# Reading an antibody's interface with CopZ

The target was CopZ, a copper chaperone from Gammaproteobacteria: MSSLQFNVQQMTCNNCVKHVTEALMAVAGVTDVQVSLEDSKVTVAGSADSAALISALDAAGYPAAAAGAHAGHTTCCGGCS

The starting binder was an antibody Fv: VH: QVQLVQSGAEVKKPGSSVKVSCKASGGSFGGHIISWVRQAPGQGLEWMGWIHFVFGTPNYAQKFQGRVIITADESSNTAYMELNSLKSEDTAVYYCAKYELILENGGRYTPVLVMDIWGQGTMVTVSS VL: DIVLTQTPLSLPVSLGDQASISCRSSQSLVNSSGNNVLHWYLQKPGQSPKLLIYKASDRFSGVPDRFSGSGSGTDFTLKISRVEAEDLGVYFCSQGLSSSLLTFGAGTKLELK

Folding the sequences together gives this model.
Amino acid sequence: MSSLQFNVQQMTCNNCVKHVTEALMAVAGVTDVQVSLEDSKVTVAGSADSAALISALDAAGYPAAAAGAHAGHTTCCGGCS
Amino acid sequence: QVQLVQSGAEVKKPGSSVKVSCKASGGSFGGHIISWVRQAPGQGLEWMGWIHFVFGTPNYAQKFQGRVIITADESSNTAYMELNSLKSEDTAVYYCAKYELILENGGRYTPVLVMDIWGQGTMVTVSS
Amino acid sequence: DIVLTQTPLSLPVSLGDQASISCRSSQSLVNSSGNNVLHWYLQKPGQSPKLLIYKASDRFSGVPDRFSGSGSGTDFTLKISRVEAEDLGVYFCSQGLSSSLLTFGAGTKLELK
Repeated sequence: MSSLQFNVQQMTCNNCVKHVTEALMAVAGVTDVQVSLEDSKVTVAGSADSAALISALDAAGYPAAAAGAHAGHTTCCGGCS
Repeated sequence: QVQLVQSGAEVKKPGSSVKVSCKASGGSFGGHIISWVRQAPGQGLEWMGWIHFVFGTPNYAQKFQGRVIITADESSNTAYMELNSLKSEDTAVYYCAKYELILENGGRYTPVLVMDIWGQGTMVTVSS
Repeated sequence: DIVLTQTPLSLPVSLGDQASISCRSSQSLVNSSGNNVLHWYLQKPGQSPKLLIYKASDRFSGVPDRFSGSGSGTDFTLKISRVEAEDLGVYFCSQGLSSSLLTFGAGTKLELK
């Protein structure tokens, strides 16, 4: 299983954590979601495509970008600061 | 508590289609994941697929890929499952279920989904 | 595909008996958070299934403590310490390790001798 990390905006409370988790778990191939409200980050395990995960988060109202972990260029090219 | 109410029983001919509705009552339905599960007479449960009500692409079980269409209408709080090219082996009770995160002690959600609220079931009979 | 094998398929009991139902998975059901993504449902005659146990061992709200789940990885057990009439029906294990593939065991019918 691989995992991807994202910085997630506007995630401010436990209800946001629920919505973010639901949106990510609805993407095919997701096996686990871990949310750090303190760090404004999510970690997604499984085979889901990074673009699909970002799109799901954006549609849910939580703009997100790859976290710049050393997960490859798509992470940095997709929205590193 | 949210209750799921499904459309009534249907009798269909082979080759036709059926569309079963699942309406939330007693609460808001937006933002939920709805799963569809069927059960042939005297048989076990078979997952068909699910959809996030607002922003998810439907996920279908491989067995039903190409024959099942799962949709949702947030404005009416209703989800739909359509099964095409019906055969006699599609005779079953079709259930919708709310696919929900578990709330743990302290209000934290566990990252596992369970089917916590189920509709009453819709009997679909396929016979010539 | 993840196959869940339940044994026995039929379990005749007397009221007050202890009952034990097994669910074996073809693959480990532990996710990256360390949770066993295995759940138990009861379908009473003429009713929809209802959740009993989630994450292998956690009782859902309102479920009596005579129900207990155990196991990890591939081997799971549901026990009923003293069977009551309302416990009769079909018990299903289920797994949802991946969001795109849910499966159920074939079911175990708990019935009176």

Numbering is sequential along each chain, with H: marking heavy-chain residues, L: light-chain residues, and no prefix the target's. Every structure and binding outcome here was computed, not measured.

At the start, the heavy chain lay against a target helix bearing K18, T21, E22, M25 and A26, and reached A59 nearby. The light chain met the loop from V27 to V30 and the strand carrying D32 and Q34. Each candidate added swaps to the parent, the best design up to that point.

## Candidate 1

With H:E100→K/H:L113→R/L:S100→H, the predicted association seemed to deteriorate sharply. In the parent, H:E100 formed a salt bridge with K18, H:L113 packed against M25, and L:S100 touched A28 and G29. The candidate could not be placed reliably. Plausibly, lysine repelled K18 and arginine suited the methionine poorly.

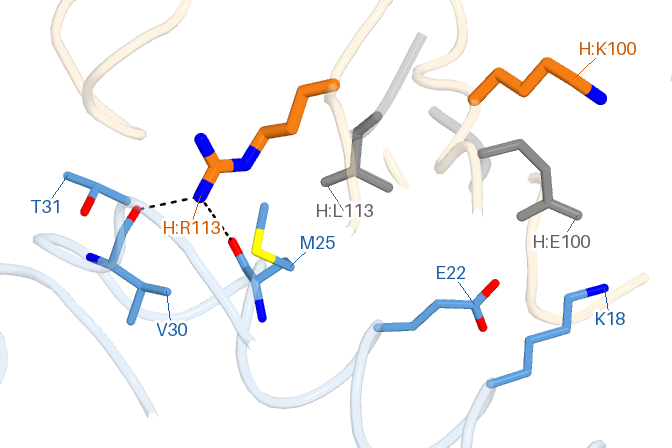
H:L113→R and H:E100→K near K18, E22 and M25, with old side chains gray, new ones orange and target residues blue. These views use one predicted model apiece and draw its polar contacts as dashes; the text counts only contacts that most of the models share.

## Candidate 2

The H:E100→D/H:L113→E mutant was expected to bind far less avidly than the parent. Again, no trustworthy pose emerged. Aspartate kept the negative charge that had paired with K18, so suspicion fell on replacing the greasy leucine beside M25 with a charged group.

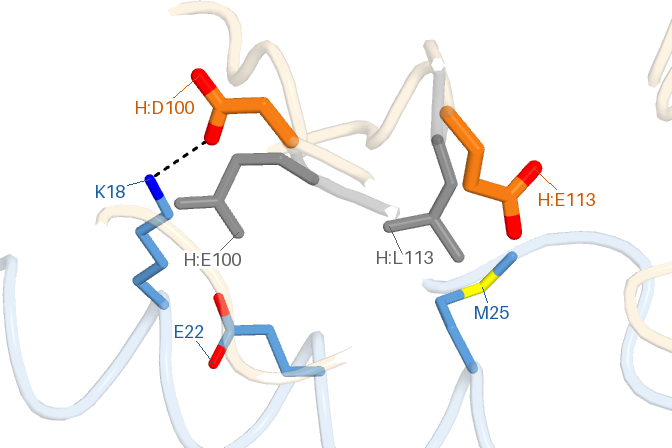
H:E100→D and H:L113→E with K18, E22 and M25.

## Candidate 3

Following H:H52→F/H:P111→I/L:L97→K, the complex showed impaired binding in the model. H:H52 had rested on E22 and A26, while the other two residues only brushed the target. With no dependable new pose, the cause stayed open, and the starting design remained the parent.

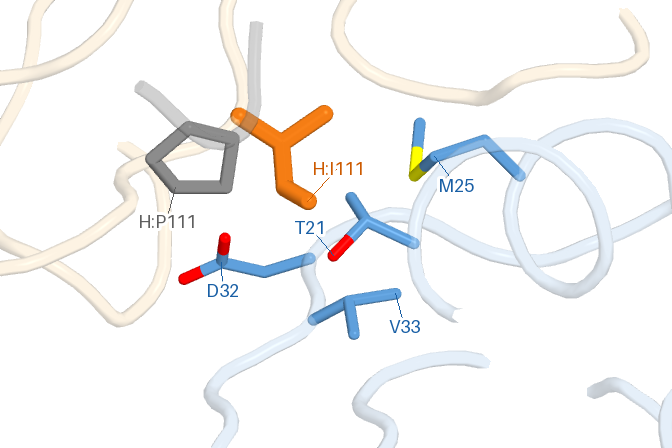
H:P111→I with T21, M25, D32 and V33.

## Candidate 4

The model suggested that H:L101→T/H:R108→T/H:Y109→W left affinity higher than before. Threonine at H:101 kept the packing on K18 and T21 and added a hydrogen bond to E22, while H:T108 made a new contact with Q34.

The tyrosine had leaned on K18. The tryptophan instead lay across N14, V17, V35 and L37, with a backbone-to-backbone hydrogen bond to V35, and H:L103 also reached N14 and V17. Covering this largely hydrophobic patch probably helped, though no single swap could be credited. All three were carried forward.

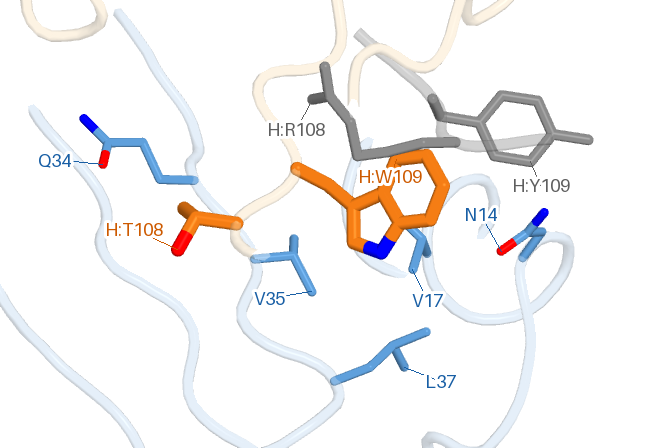
H:Y109→W and H:R108→T with N14, V17, Q34, V35 and L37, the old binder overlaid on the new pose.

## Candidate 5

Predicted engagement by the H:T57→F/H:P111→A variant intensified. H:57 went from no stable contact to grazing A26, and alanine gave up the proline's packing on T21. Elsewhere, H:T101 packed onto E22 and L:S100 regained A28, while H:F55 and H:L103 lost touch with A56 and N14, respectively. These contacts hardly explained the gain, though alanine may have let the loop settle. This became the parent.

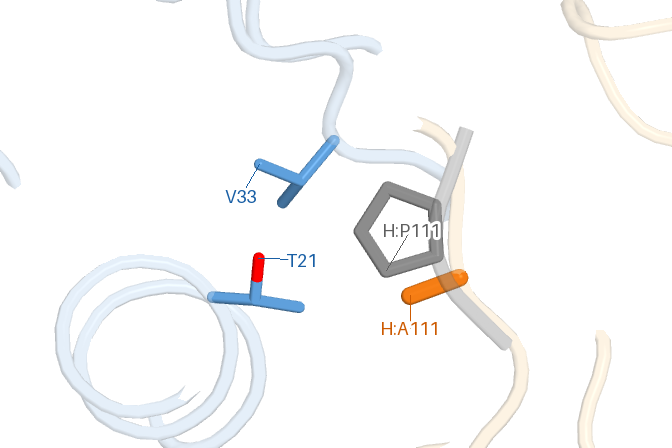
H:P111→A with T21 and V33.

## Candidate 6

Binding under H:T101→L/H:W109→Y/H:A111→V was predicted to be severely impaired. Leucine lost the hydrogen bond to E22, and valine pressed on T21, which alanine had only skimmed. Tyrosine retained the V35 backbone bond and much of the hydrophobic patch, while L:N31 lost its hydrogen bond to D32. The missing polar contacts or crowding at H:111 seemed the likelier causes.

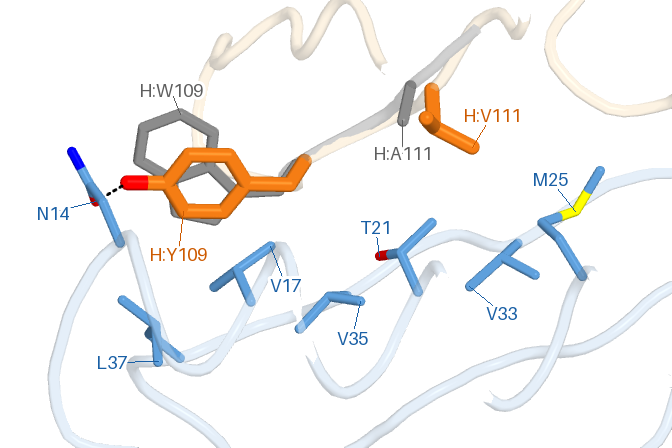
H:W109→Y and H:A111→V with N14, V17, T21, V35 and L37.

## Candidate 7

With H:F55→P/H:F57→M/L:S98→I, the modelled association seemed to improve. Isoleucine packed on G29, which serine had merely brushed. Yet proline kept only A59 of the phenylalanine's A59 and A60 contacts, methionine made no lasting contact, and L:S99 lost hydrogen bonds to the V27 and G29 backbone. The contacts offered no clear explanation, but all three swaps passed into the new parent.

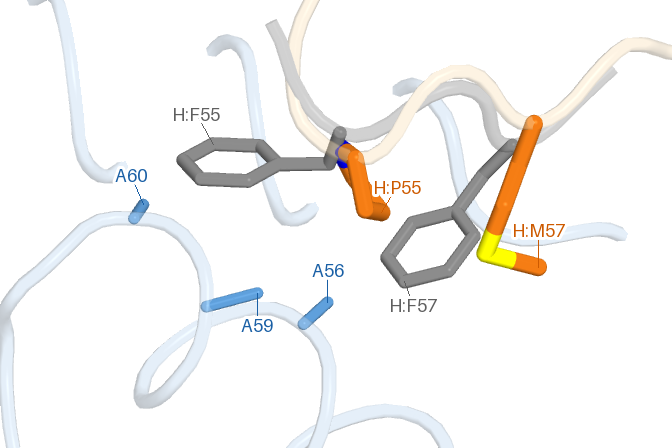
H:F55→P and H:F57→M with A56, A59 and A60.

## Candidate 8

The L:S32→N/L:S99→D mutant was expected to bind less avidly than the parent. Asparagine kept the backbone hydrogen bond to D32 and touched A45, but lost the serine's other bond to D32. L:S99 had hydrogen-bonded to the backbone of M25 and V30, whereas aspartate scarcely reached either. A serine hydroxyl can donate to a backbone carbonyl and a carboxylate cannot, which may explain part of the loss.

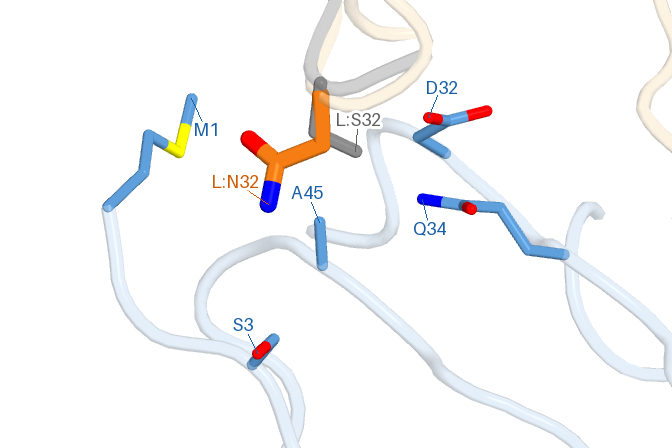
L:S32→N with D32, Q34 and A45.

## Candidate 9

Following H:L103→S/L:S99→Y, predicted binding was impaired. Leucine had packed on V17 and K18, and serine only grazed V17. Tyrosine still touched M25 but made none of the hydrogen bonds of L:S99. The pair apparently put too little side chain at a hydrophobic contact and too much at a close polar one.

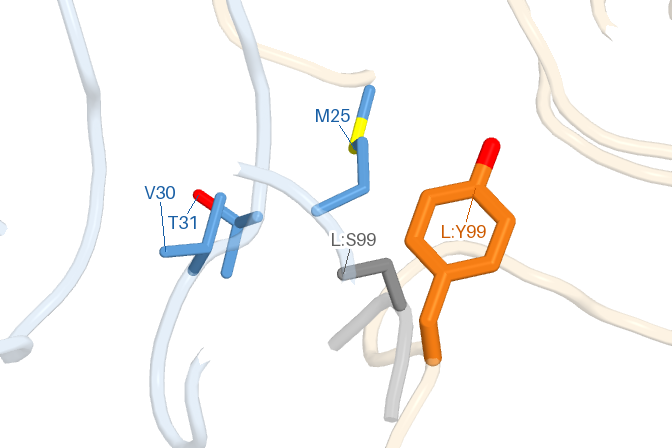
L:S99→Y with M25, V30 and T31.

## Candidate 10

The model suggested that H:T108→S/L:S33→H/L:S100→G left affinity lower than before. Little changed at H:108, and glycine gave up only light contacts. Histidine kept the hydrogen bonds to D32 but lost the one to Q34, and neighbouring L:N31 let go of D32. Disturbing this polar cluster may have outweighed a new backbone bond between L:S99 and G29.

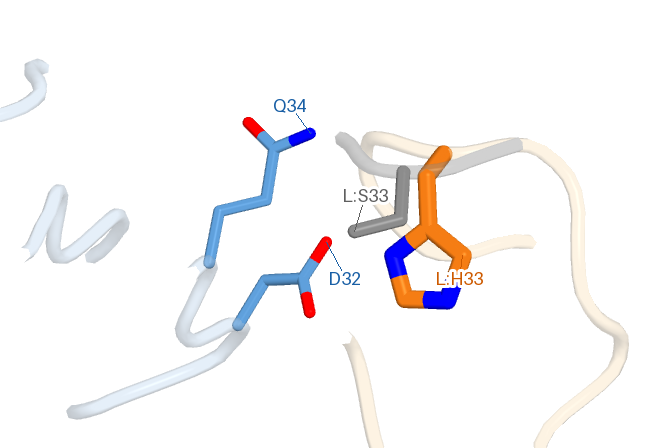
L:S33→H with D32 and Q34.

## Candidate 11

Engagement by the H:E100→D/L:L97→F/L:I98→T variant persisted essentially unchanged in the prediction. Aspartate preserved the salt bridge to K18, threonine packed on G29 as isoleucine had, and phenylalanine settled against T31. Either acid therefore seemed acceptable at H:100, pointing to H:L113→E as the likelier problem in candidate 2. The parent stayed.

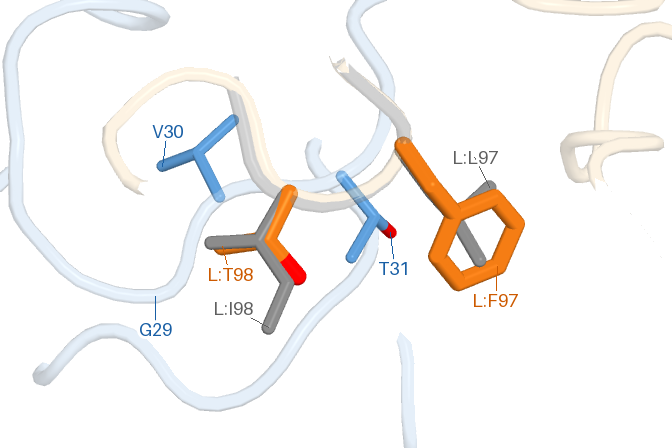
L:I98→T and L:L97→F with G29, V30 and T31.

## Candidate 12

Binding under H:A111→L/L:S32→T was computed to be strongly impaired. Leucine packed on T21, and H:T101 lost its own contact there. Threonine at L:32 kept one hydrogen bond to D32 but lost the backbone one. As with valine earlier, a bulkier H:111 may have crowded the helix, although the light-chain swap could share the blame.

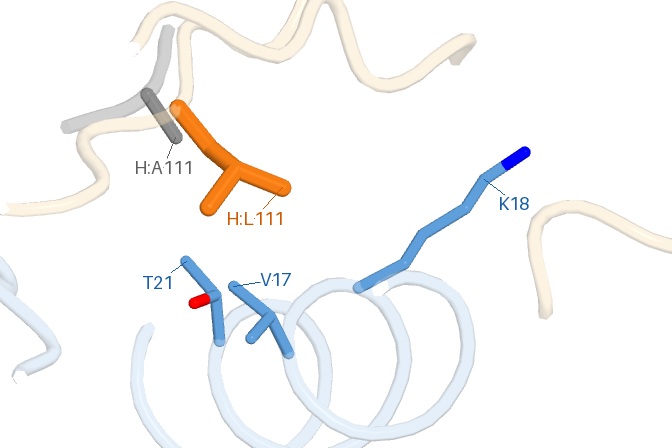
H:A111→L with V17, K18 and T21.

## Candidate 13

With H:W109→Y/L:I98→S/L:L102→I, the predicted association seemed to hold. Tyrosine covered N14, V17 and V35, kept the V35 backbone bond, and added L37 and a hydrogen bond to N14. Serine loosened the G29 contact, and L:102 stayed clear of the target. Either aromatic appeared to serve at H:109, suggesting that candidate 6 had suffered from its other swaps. The parent was retained.

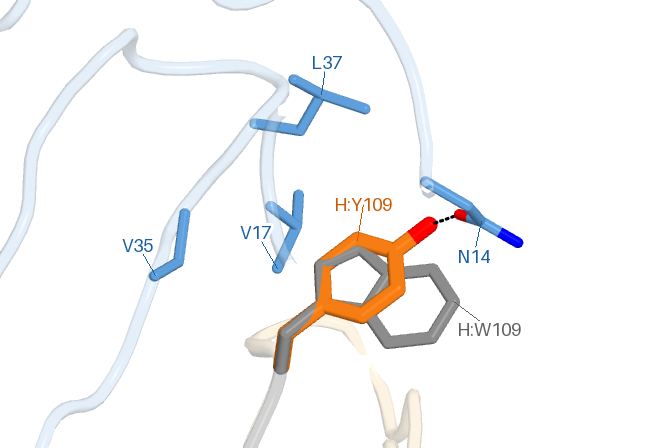
H:W109→Y with N14, V17, V35 and L37.

## Candidate 14

The H:P55→L/H:L113→Q/L:N31→F mutant was expected to bind far less avidly than the parent. Leucine added A23 and A60 to the A59 contact. Glutamine still touched M25, but H:W50 lost both M25 and A26. Phenylalanine traded the hydrogen bond to D32 for packing on T31, and L:S33 lost its bond to Q34. Extra contact at the edge apparently could not offset disruption around M25 and D32.

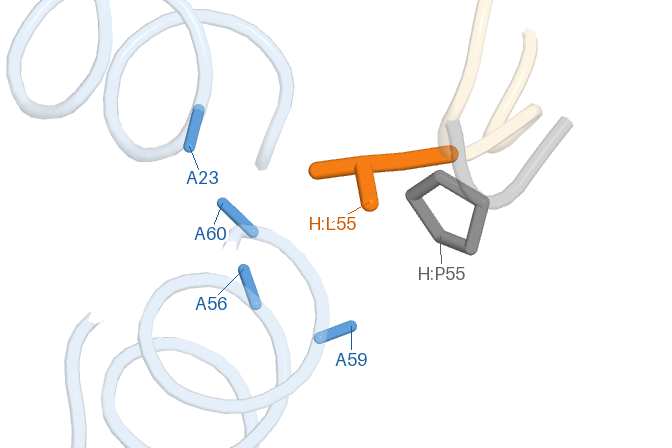
H:P55→L with A23, A56, A59 and A60.

## Candidate 15

Following H:W109→E/H:A111→F/L:S99→K, the complex showed greatly impaired binding in the model. No pose was credible enough to read. Each swap was a plausible liability: a charge replaced the ring over V17 and V35, a large ring replaced alanine near T21, and a long lysine replaced the serine bonded to M25 and V30.

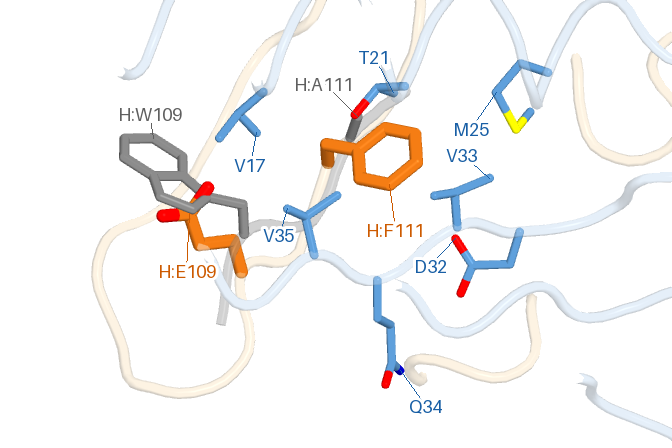
H:W109→E and H:A111→F with V17, T21, M25 and V35.

## Candidate 16

The model suggested that H:P55→F/H:W109→Y/L:I98→S left affinity about where it was. Phenylalanine spread over A23, A56 and A59, tyrosine again kept the hydrophobic patch and V35 bond, and serine eased off G29. H:H32 gained a hydrogen bond to E22, while L:S99 lost M25. Reverting two swaps from candidate 7 at no clear cost suggested that neither was essential. The parent stayed.

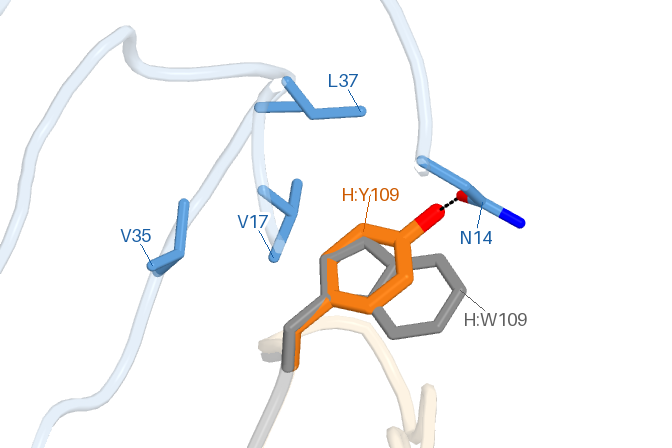
H:W109→Y with N14, V17, V35 and L37.

## Candidate 17

Predicted engagement by the H:L103→I/L:S33→M/L:I98→Y variant waned steeply. Isoleucine kept K18 but lost V17. Methionine packed on Q34 in place of the serine's hydrogen bonds to D32 and Q34. Tyrosine added contacts with M1 and T31, but these apparently did not compensate.

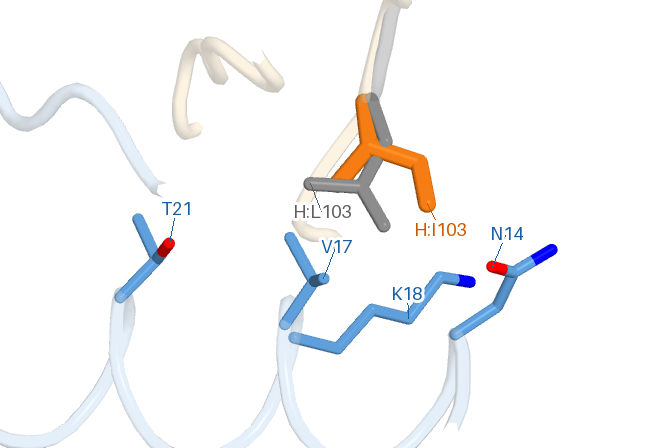
H:L103→I with N14, V17, K18 and T21.

## The best design and what CopZ favored

Candidate 7 was the best overall, with a confidently modelled interface and far better predicted binding than the start: VH: QVQLVQSGAEVKKPGSSVKVSCKASGGSFGGHIISWVRQAPGQGLEWMGWIHFVPGMPNYAQKFQGRVIITADESSNTAYMELNSLKSEDTAVYYCAKYETILENGGTWTAVLVMDIWGQGTMVTVSS VL: DIVLTQTPLSLPVSLGDQASISCRSSQSLVNSSGNNVLHWYLQKPGQSPKLLIYKASDRFSGVPDRFSGSGSGTDFTLKISRVEAEDLGVYFCSQGLISSLLTFGAGTKLELK

It carried H:F55→P/H:T57→M/H:L101→T/H:R108→T/H:Y109→W/H:P111→A/L:S98→I.

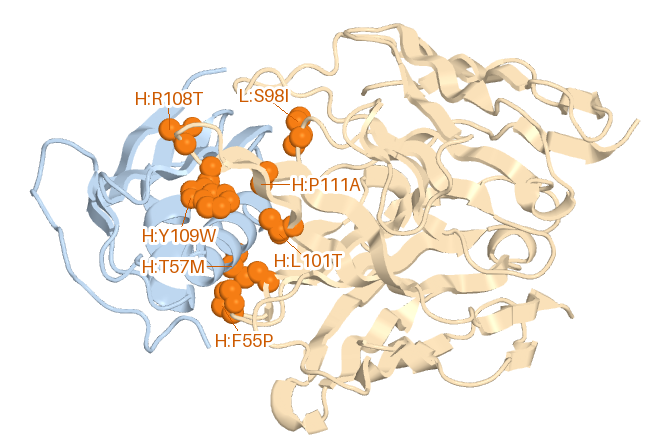
The final complex, with the target pale blue, the binder pale orange and side chains that differ from the start as orange spheres.

Because swaps always came in groups, the preferences at single positions remained inferences. On the heavy chain, the predictions favored an aromatic at H:109, tryptophan or tyrosine, covering V17 and V35 while its backbone paired with V35. They favored leucine at H:103 against V17 and at H:113 against M25, with H:W50 and H:H52 also resting on the helix. Its charged residues were best met by an acid at H:100 for K18 and threonine at H:101 for E22.

On the light chain, the predictions favored small hydrogen-bonding side chains: L:N31, L:S32 and L:S33 around D32 and Q34, and L:S99 against the backbone of M25 and V30. There appeared to be more freedom at H:55 and L:98.

The changes to avoid, by these predictions, were bulky side chains at H:111, where alanine did best, polar or charged ones at H:113, and anything that traded the light chain's hydrogen bonds for extra packing.